The target is the UPF0437 protein encoded in the nifX-nifW intergenic region of Frankia alni. Its site consists of two helical stretches, rich in charged residues, and the short loop between them. The binder is an antibody Fv.

Target sequence: MTPEPPAPDTASRDAENLDAAAAQQRLRKLHSKATRLKLDLHDLAEDLPIGWEGLLDVARRTYDAYAEIALLEGLAEKETSR

Starting Fv: VH: QVQLVQSGAEVKKPGSSVKVSCKASGYNVITPTSSWVRQAPGQGLEYLGIIRISYGYTNYNEKFKGRVTITADKSTSTAYMELSSLRSEDTAVYYCARKVYDESGDGSGKLVWGQGTMVTVSS VL: DVVMTQSPLSLPVTLGQPASISCRSSQSLQKLDGTNFLYWFQQRPGQSPRRLIYKGSNRDSGVPDRFSGSGSGTDFTLKISRVEAEDVGVYYCMQGYQSQYTFGQGTKLEIK

Co-folded model of the target and the binder:
Amino acid sequence: MTPEPPAPDTASRDAENLDAAAAQQRLRKLHSKATRLKLDLHDLAEDLPIGWEGLLDVARRTYDAYAEIALLEGLAEKETSR
Amino acid sequence: QVQLVQSGAEVKKPGSSVKVSCKASGYNVITPTSSWVRQAPGQGLEYLGIIRISYGYTNYNEKFKGRVTITADKSTSTAYMELSSLRSEDTAVYYCARKVYDESGDGSGKLVWGQGTMVTVSS
Amino acid sequence: DVVMTQSPLSLPVTLGQPASISCRSSQSLQKLDGTNFLYWFQQRPGQSPRRLIYKGSNRDSGVPDRFSGSGSGTDFTLKISRVEAEDVGVYYCMQGYQSQYTFGQGTKLEIK
Repeated sequence: MTPEPPAPDTASRDAENLDAAAAQQRLRKLHSKATRLKLDLHDLAEDLPIGWEGLLDVARRTYDAYAEIALLEGLAEKETSR
Repeated sequence: QVQLVQSGAEVKKPGSSVKVSCKASGYNVITPTSSWVRQAPGQGLEYLGIIRISYGYTNYNEKFKGRVTITADKSTSTAYMELSSLRSEDTAVYYCARKVYDESGDGSGKLVWGQGTMVTVSS
Repeated sequence: DVVMTQSPLSLPVTLGQPASISCRSSQSLQKLDGTNFLYWFQQRPGQSPRRLIYKGSNRDSGVPDRFSGSGSGTDFTLKISRVEAEDVGVYYCMQGYQSQYTFGQGTKLEIK
């Protein structure tokens, strides 16, 4: 027959589980991206002075990736330590 | 394990252009740059230029500035070198080289070379 | 522009003996931190080039320890402690100090 409406606590707990899994997956992808950006920055530094014109852009994108990781990990710690 | 495969040999007329491709194959590899070097028959190596692939920044040997264009297509892991206004002295083997890193991030890069592409310019 | 001059241009060597190749630049390749922006390449007959030495004296991975780079400033040397048959080919130095790379003219190593 028609499924009964789920209990509010059960639906909320399922949504929290999906949110946690999605956040974990996002952090994994972001770490992978940051690793690639870090290697690109490293390679640029090895080639200097060749490529210096792009240095600020390469550094900015690397910074932004790690800043987002720090933000997301900080939010996760805040939720668990409450 | 990365292989760089370049496009095949070309015969061109003076005044025309040639575009040589360099495709990186290998899963989970990072190739931040593609550099290009040529070698005329019986002669030494000559630098043409480099591209930082993800950002599009290029650096060219001033001798070729205005005639050489280096581009990349990230989605196919392919870099391109185009040389315009060809002359007979542009007859050479054209090599690509790419520094290759694996995604483990150990920071140790390896310089890998394509097989070379012979470009012959004759009337 | 930086001019890179190699000597000798032709180097016949007896198998098992040492070999030494000189590279001189028209300007110092040494940065203030002491790093020398000088590189060595090998090209075996019919093959693509291969980097042997980066930044003056560092061997790339997989390069045998019989190869060594030395020197600083304007004078650099590639040494092979004992030449083997597989070492036949042309050797190039290259500078990376300026805003573009410049190769030396090459040294052809042959077994006599």

All structures and outcomes here come from computational prediction, and none has been confirmed by experiment. Residues are numbered sequentially along each chain. Antibody residues are marked heavy or light, and unmarked residues belong to the target. Each variant is compared with the parent sequence, the best design up to that point.

Heavy Y55→W + heavy E103→S comes out behind in the prediction. The tryptophan still lies against V58 and R61, but the serine cannot keep the glutamate's salt bridge to R36, and heavy R52 lets go of D40. Either mutation could be responsible.

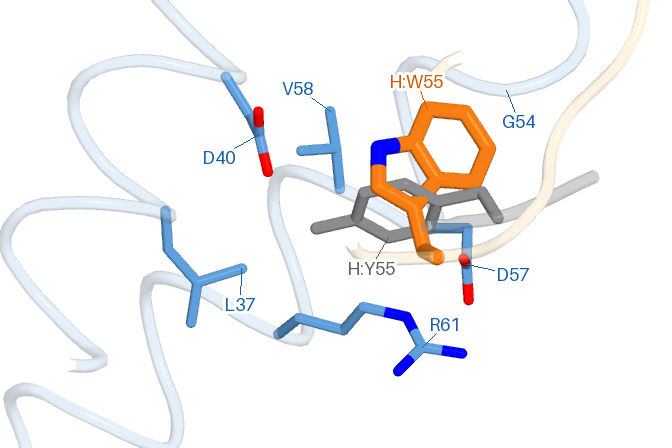
Heavy Y55→W near D57, V58 and R61, with the old side chain gray, the new one orange and target residues blue. Here and below, any dashes link polar atoms that lie close in one sampled model; the text counts only contacts that most of the models share.

Heavy R52→Y falls far behind. The arginine forms salt bridges with D40, D43 and D47, hydrogen-bonds to the D40 backbone and rests on L44. With tyrosine, the antibody cannot be placed reliably, probably because a neutral ring cannot balance three clustered carboxylates.

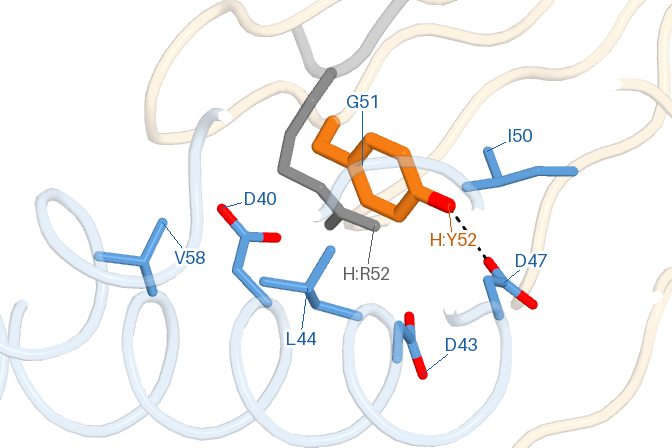
Heavy R52→Y with D40, D43, L44 and D47.

The prediction puts heavy Y55→K behind the parent sequence. A ring lying across D57, V58 and R61 gives way to a positive charge close to R61, so repulsion is a likely cost. Heavy Y57 also loses its hydrogen bond to D57.

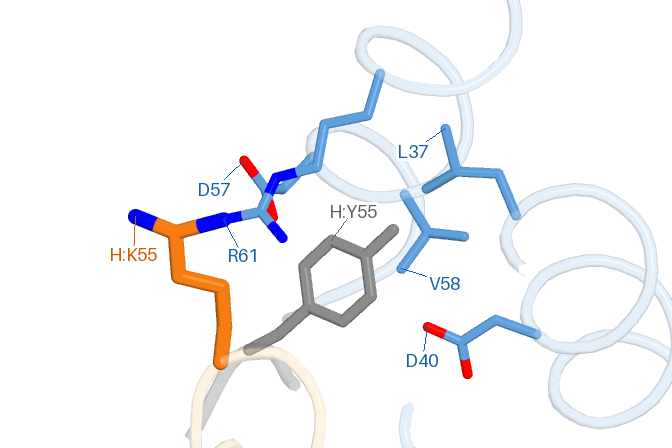
Heavy Y55→K beside D57, V58 and R61.

Light Y101→V comes out about level and is not kept. Valine meets target I50 as the tyrosine does, suggesting that this hydrophobic contact needs no aromatic ring.

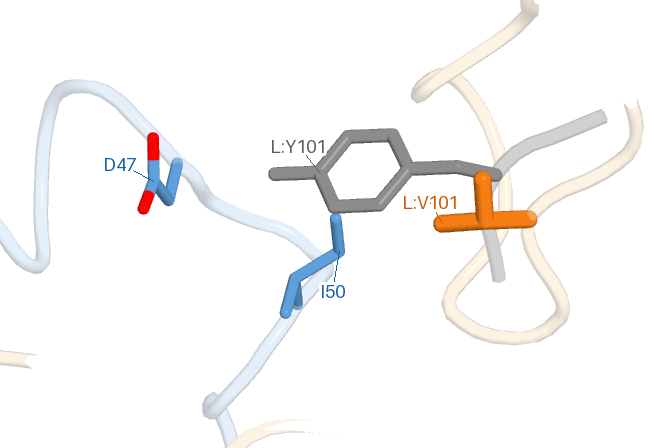
Light Y101→V with target D47 and I50.

Heavy E103→L + light F37→Q + light Q98→T + light S99→G comes out ahead and becomes the parent sequence. The leucine trades a salt bridge with R36 for packing against it, plausibly along the arginine's nonpolar stem. The three light positions at most graze L48, P49 and I50, before or after. The gain belongs to the group, since no mutation is tested alone.

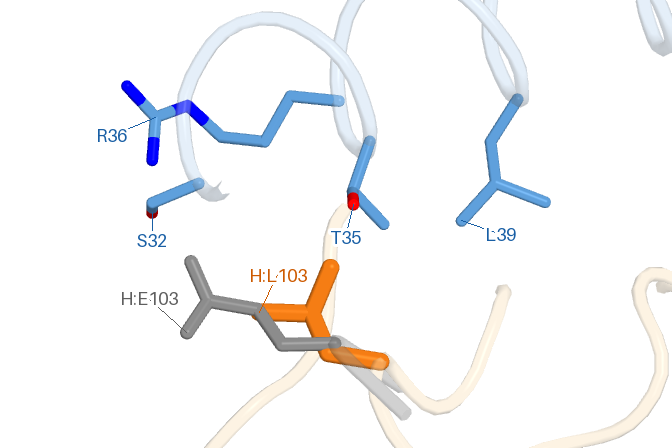
Heavy E103→L near T35, R36 and L39.

Heavy G56→D + light K31→N + light G96→A lands far behind in the prediction. Light K31 had brushed L48 and P49, whereas none of the new side chains holds a contact, and heavy R52 loses its bonds to D40. Replacing two glycines may distort the antibody loops, though the contacts do not establish this.

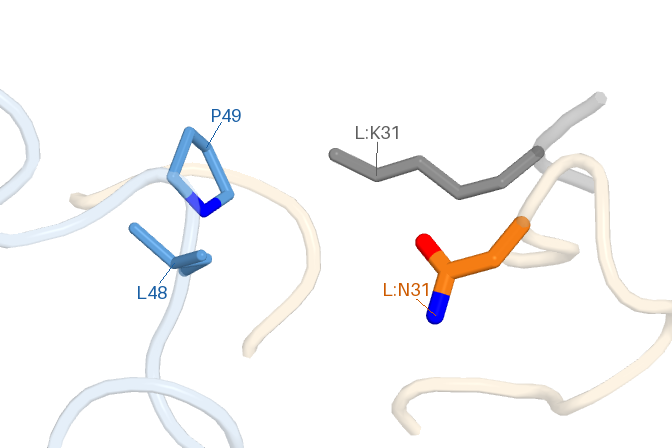
Light K31→N near L48 and P49.

Heavy Y57→W comes out behind. The tyrosine lies on G54 and D57 and hydrogen-bonds to the latter, while the tryptophan moves to target I50 and G51 and bonds to E53. Nearby heavy Y55 comes away from D57 and R61, so the larger ring may fit poorly beside this neighbor.

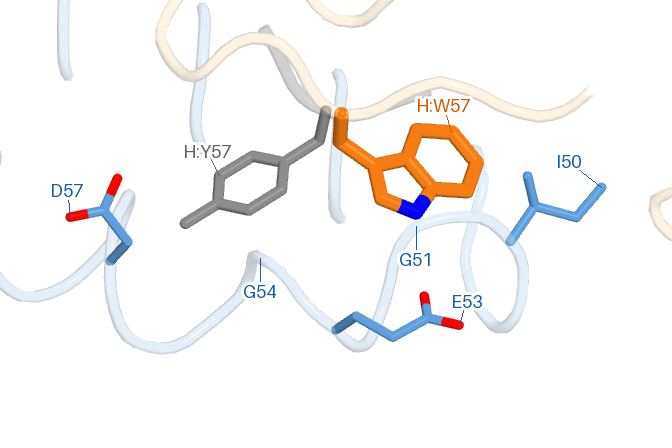
Heavy Y57→W among target I50, G51, E53, G54 and D57.

With heavy P32→H + heavy S54→W + light Y101→K, the design drops far behind. In the parent sequence, the proline sits on D40 and D43, the serine skims D40 and R61, and the tyrosine meets target I50. The variant has no dependable modelled arrangement, so crowding near D40 is only a possible explanation.

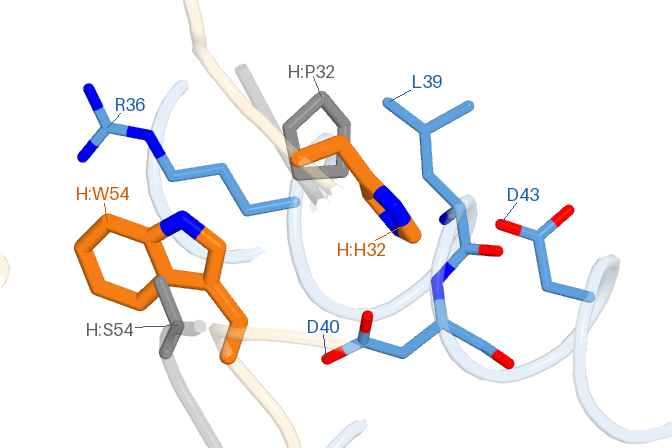
Heavy P32→H + heavy S54→W near R36, L39, D40 and D43, with the old binder overlaid on the new pose.

Heavy Y55→T moves ahead in the prediction and is carried forward. Threonine only skims the helix that the tyrosine pressed against. Heavy S54 gains a hydrogen bond to D40, and heavy Y57 shifts from D57 to E53. Both new contacts also appear with lysine at heavy 55, so they cannot alone explain the gain. A small, neutral side chain seems to suit this position better than tyrosine, tryptophan or lysine.

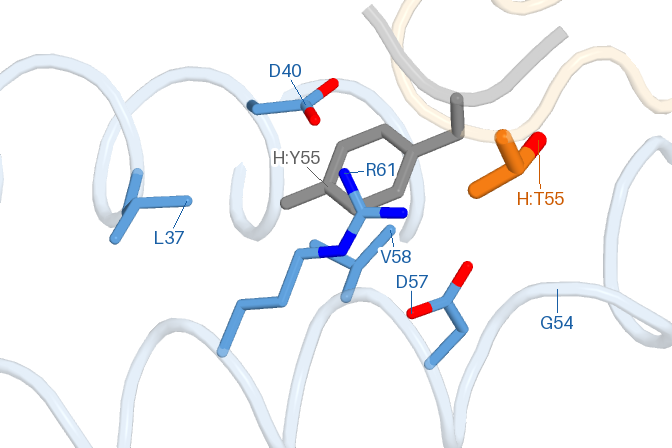
Heavy Y55→T with G54, D57, V58 and R61.

Heavy R52→Y + heavy G107→I finishes far behind. No reliable complex emerges, so the isoleucine's effect near L39 and H42 cannot be read. Removing the arginine from its three aspartates is probably enough, as it was alone.

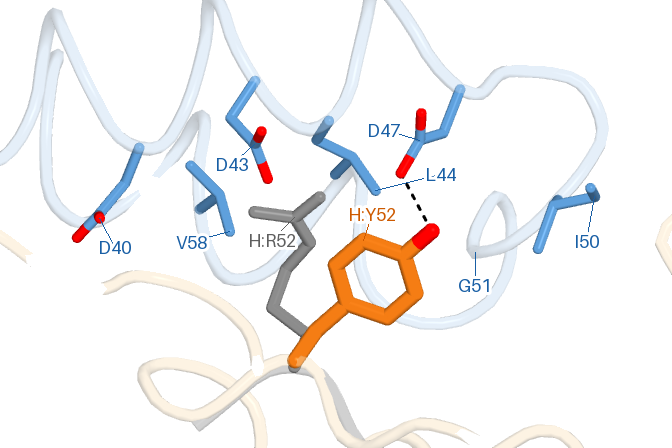
Heavy R52→Y near D40, D43 and D47.

Heavy I30→Y + heavy I50→L + heavy R52→Y also comes out far behind. Heavy Y30 keeps the contacts with R36 and L39 and adds a hydrogen bond to D40, while heavy L50 loses an already faint contact. Heavy Y52 reaches only D47. Two hydroxyl groups apparently cannot replace the arginine's charged network.

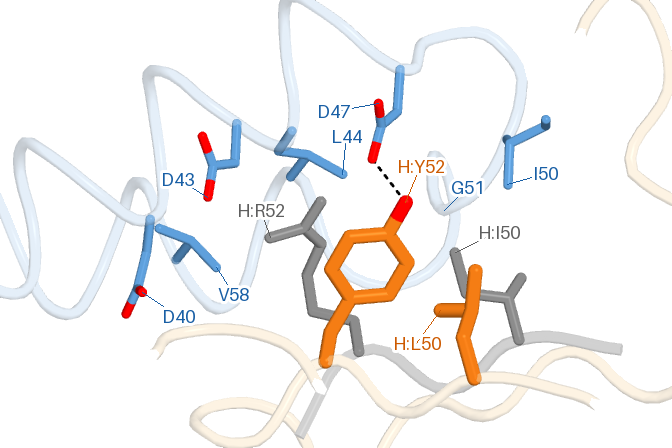
Heavy R52→Y + heavy I50→L with target D40, D43, D47 and I50.

The prediction leaves heavy L103→E + heavy G107→F + light K31→N + light T35→I about even with the parent sequence, which stays. The phenylalanine covers K38, L39 and H42, and its backbone bonds to H42. However, the glutamate leaves R36 without restoring the earlier salt bridge, light N31 loses the lysine's bond to the L48 backbone, and light I35 stays clear of the target. Gains and losses may cancel.

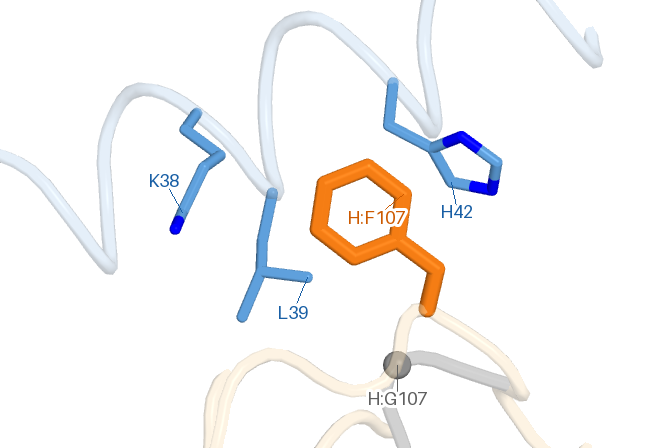
Heavy G107→F beside K38, L39 and H42.

Heavy P32→F + heavy S54→E + heavy G107→W + light K55→R comes out behind. The two rings spread over the helix from R36 to D43, the glutamate exchanges a hydrogen bond to D40 for a salt bridge to R61, and light R55 preserves the pairing with E46. Yet heavy R52 loses its bond to the D40 backbone and its packing on D43. The added bulk may disturb contacts worth more than those it creates.

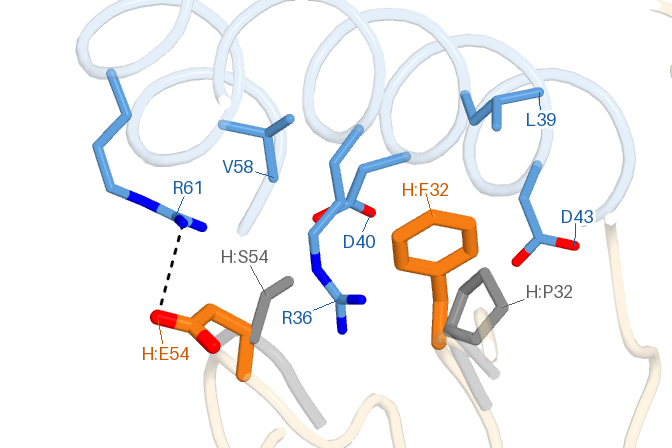
Heavy P32→F + heavy S54→E with R36, L39, D40, D43 and R61.

Heavy Y57→W + heavy G107→F edges slightly ahead and becomes the parent sequence. The tryptophan rests on G51 in place of E53 and G54, and the phenylalanine lies on L39 with a backbone bond to H42, although heavy R52 loses its salt bridge to D47. The same tryptophan fell behind earlier, so either the phenylalanine compensates or the smaller heavy T55 now leaves room for it.

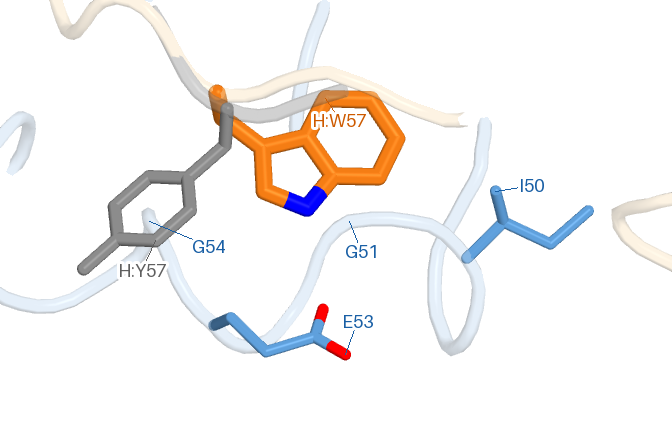
Heavy Y57→W near target I50, G51, E53 and G54.

Heavy S54→D + heavy W57→Y + light K31→D + light G99→S falls far behind in the prediction. Its placement on the target is too uncertain to interpret. One aspartate replaces a hydrogen-bond partner of D40 with a like charge, and the other cannot donate the lysine's bond to the L48 backbone. These are likelier causes than the two reversions near G51 and target I50.

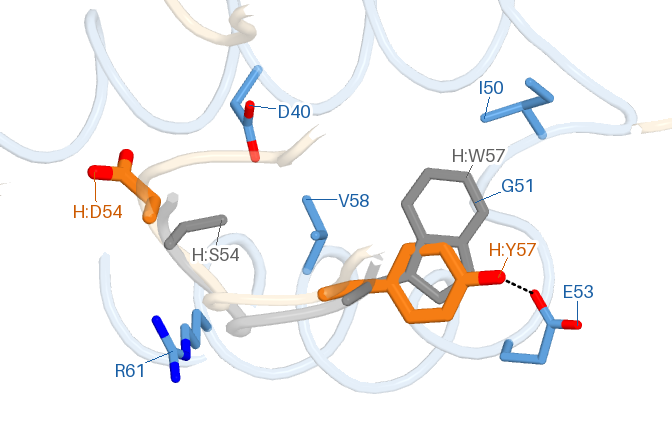
Heavy W57→Y + heavy S54→D with D40, G51, E53 and R61.

Heavy V29→F + light Q100→P + light Y101→S comes out slightly ahead and is kept. The first two positions make no lasting contact before or after, and the serine retains only a trace of the tyrosine's contact with target I50. The benefit may be indirect: heavy R52 and heavy K99 both regain salt bridges to D47, and heavy W57 reaches E53.

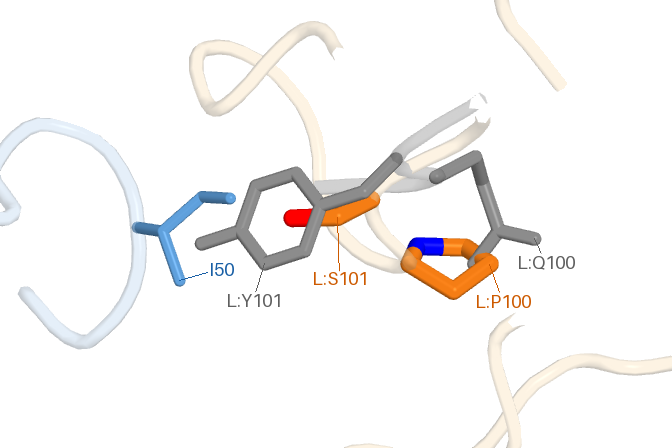
Light Y101→S + light Q100→P near target I50.

Light Q37→A + light G56→A is about level and is not adopted. Light A37 gives up hydrogen bonds to the backbone of E46 and L48, while light 56 remains out of contact. Light K55 also loses its bond to the E46 backbone, but light K31 gains one, which may soften the loss.

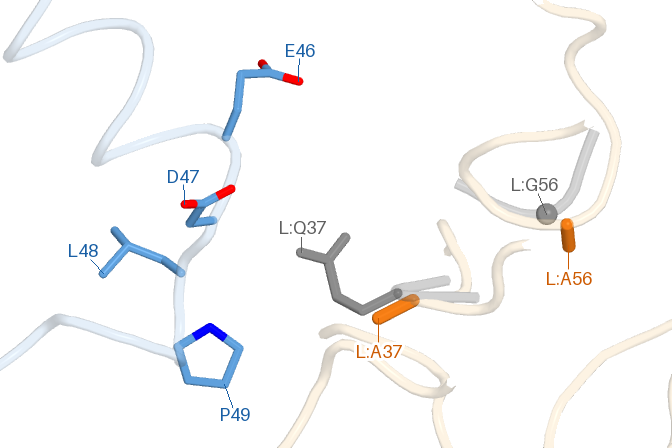
Light Q37→A + light G56→A with E46, D47, L48 and P49.

The best design comes out far ahead of the start in the prediction, with a confidently modelled interface. Its heavy chain carries V29→F + Y55→T + Y57→W + E103→L + G107→F, and its light chain carries F37→Q + Q98→T + S99→G + Q100→P + Y101→S.

Final Fv: VH: QVQLVQSGAEVKKPGSSVKVSCKASGYNFITPTSSWVRQAPGQGLEYLGIIRISTGWTNYNEKFKGRVTITADKSTSTAYMELSSLRSEDTAVYYCARKVYDLSGDFSGKLVWGQGTMVTVSS VL: DVVMTQSPLSLPVTLGQPASISCRSSQSLQKLDGTNQLYWFQQRPGQSPRRLIYKGSNRDSGVPDRFSGSGSGTDFTLKISRVEAEDVGVYYCMQGYTGPSTFGQGTKLEIK

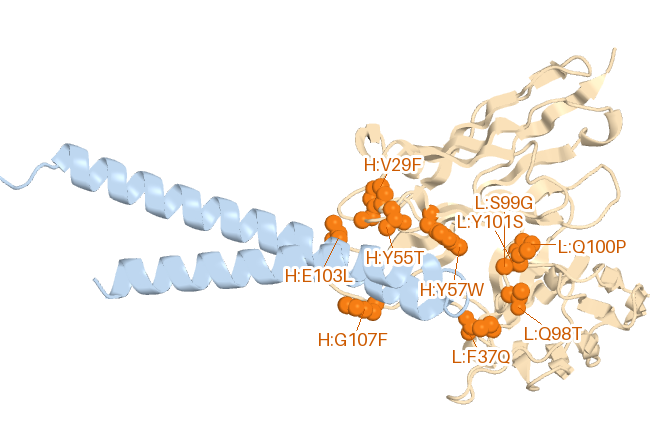
The whole final complex, with the target pale blue, the binder pale orange and side chains that differ from the start as orange spheres.

The predictions favor, above all, positive charge facing the target's acidic helix. Heavy R52 bridges D40, D43 and D47, supported by heavy K99 at D43 and D47 and by light K55 at E46. Around this center, nonpolar and aromatic side chains at heavy 30, 101, 103 and 107 cover R36, K38, L39 and H42, though their individual contributions are not isolated. Heavy 55 does best with a small, neutral threonine, and tryptophan at heavy 57 depends on context. Light 31 and 37 donate hydrogen bonds to the target backbone but appear replaceable, as does the ring at light 101.

The changes to avoid are loss of the arginine at heavy 52 and positive charge at heavy 55, beside R61. Combined variants also argue, less firmly, against bulk at heavy 32, large or acidic residues at heavy 54, and replacing the glycines at heavy 56 and light 96.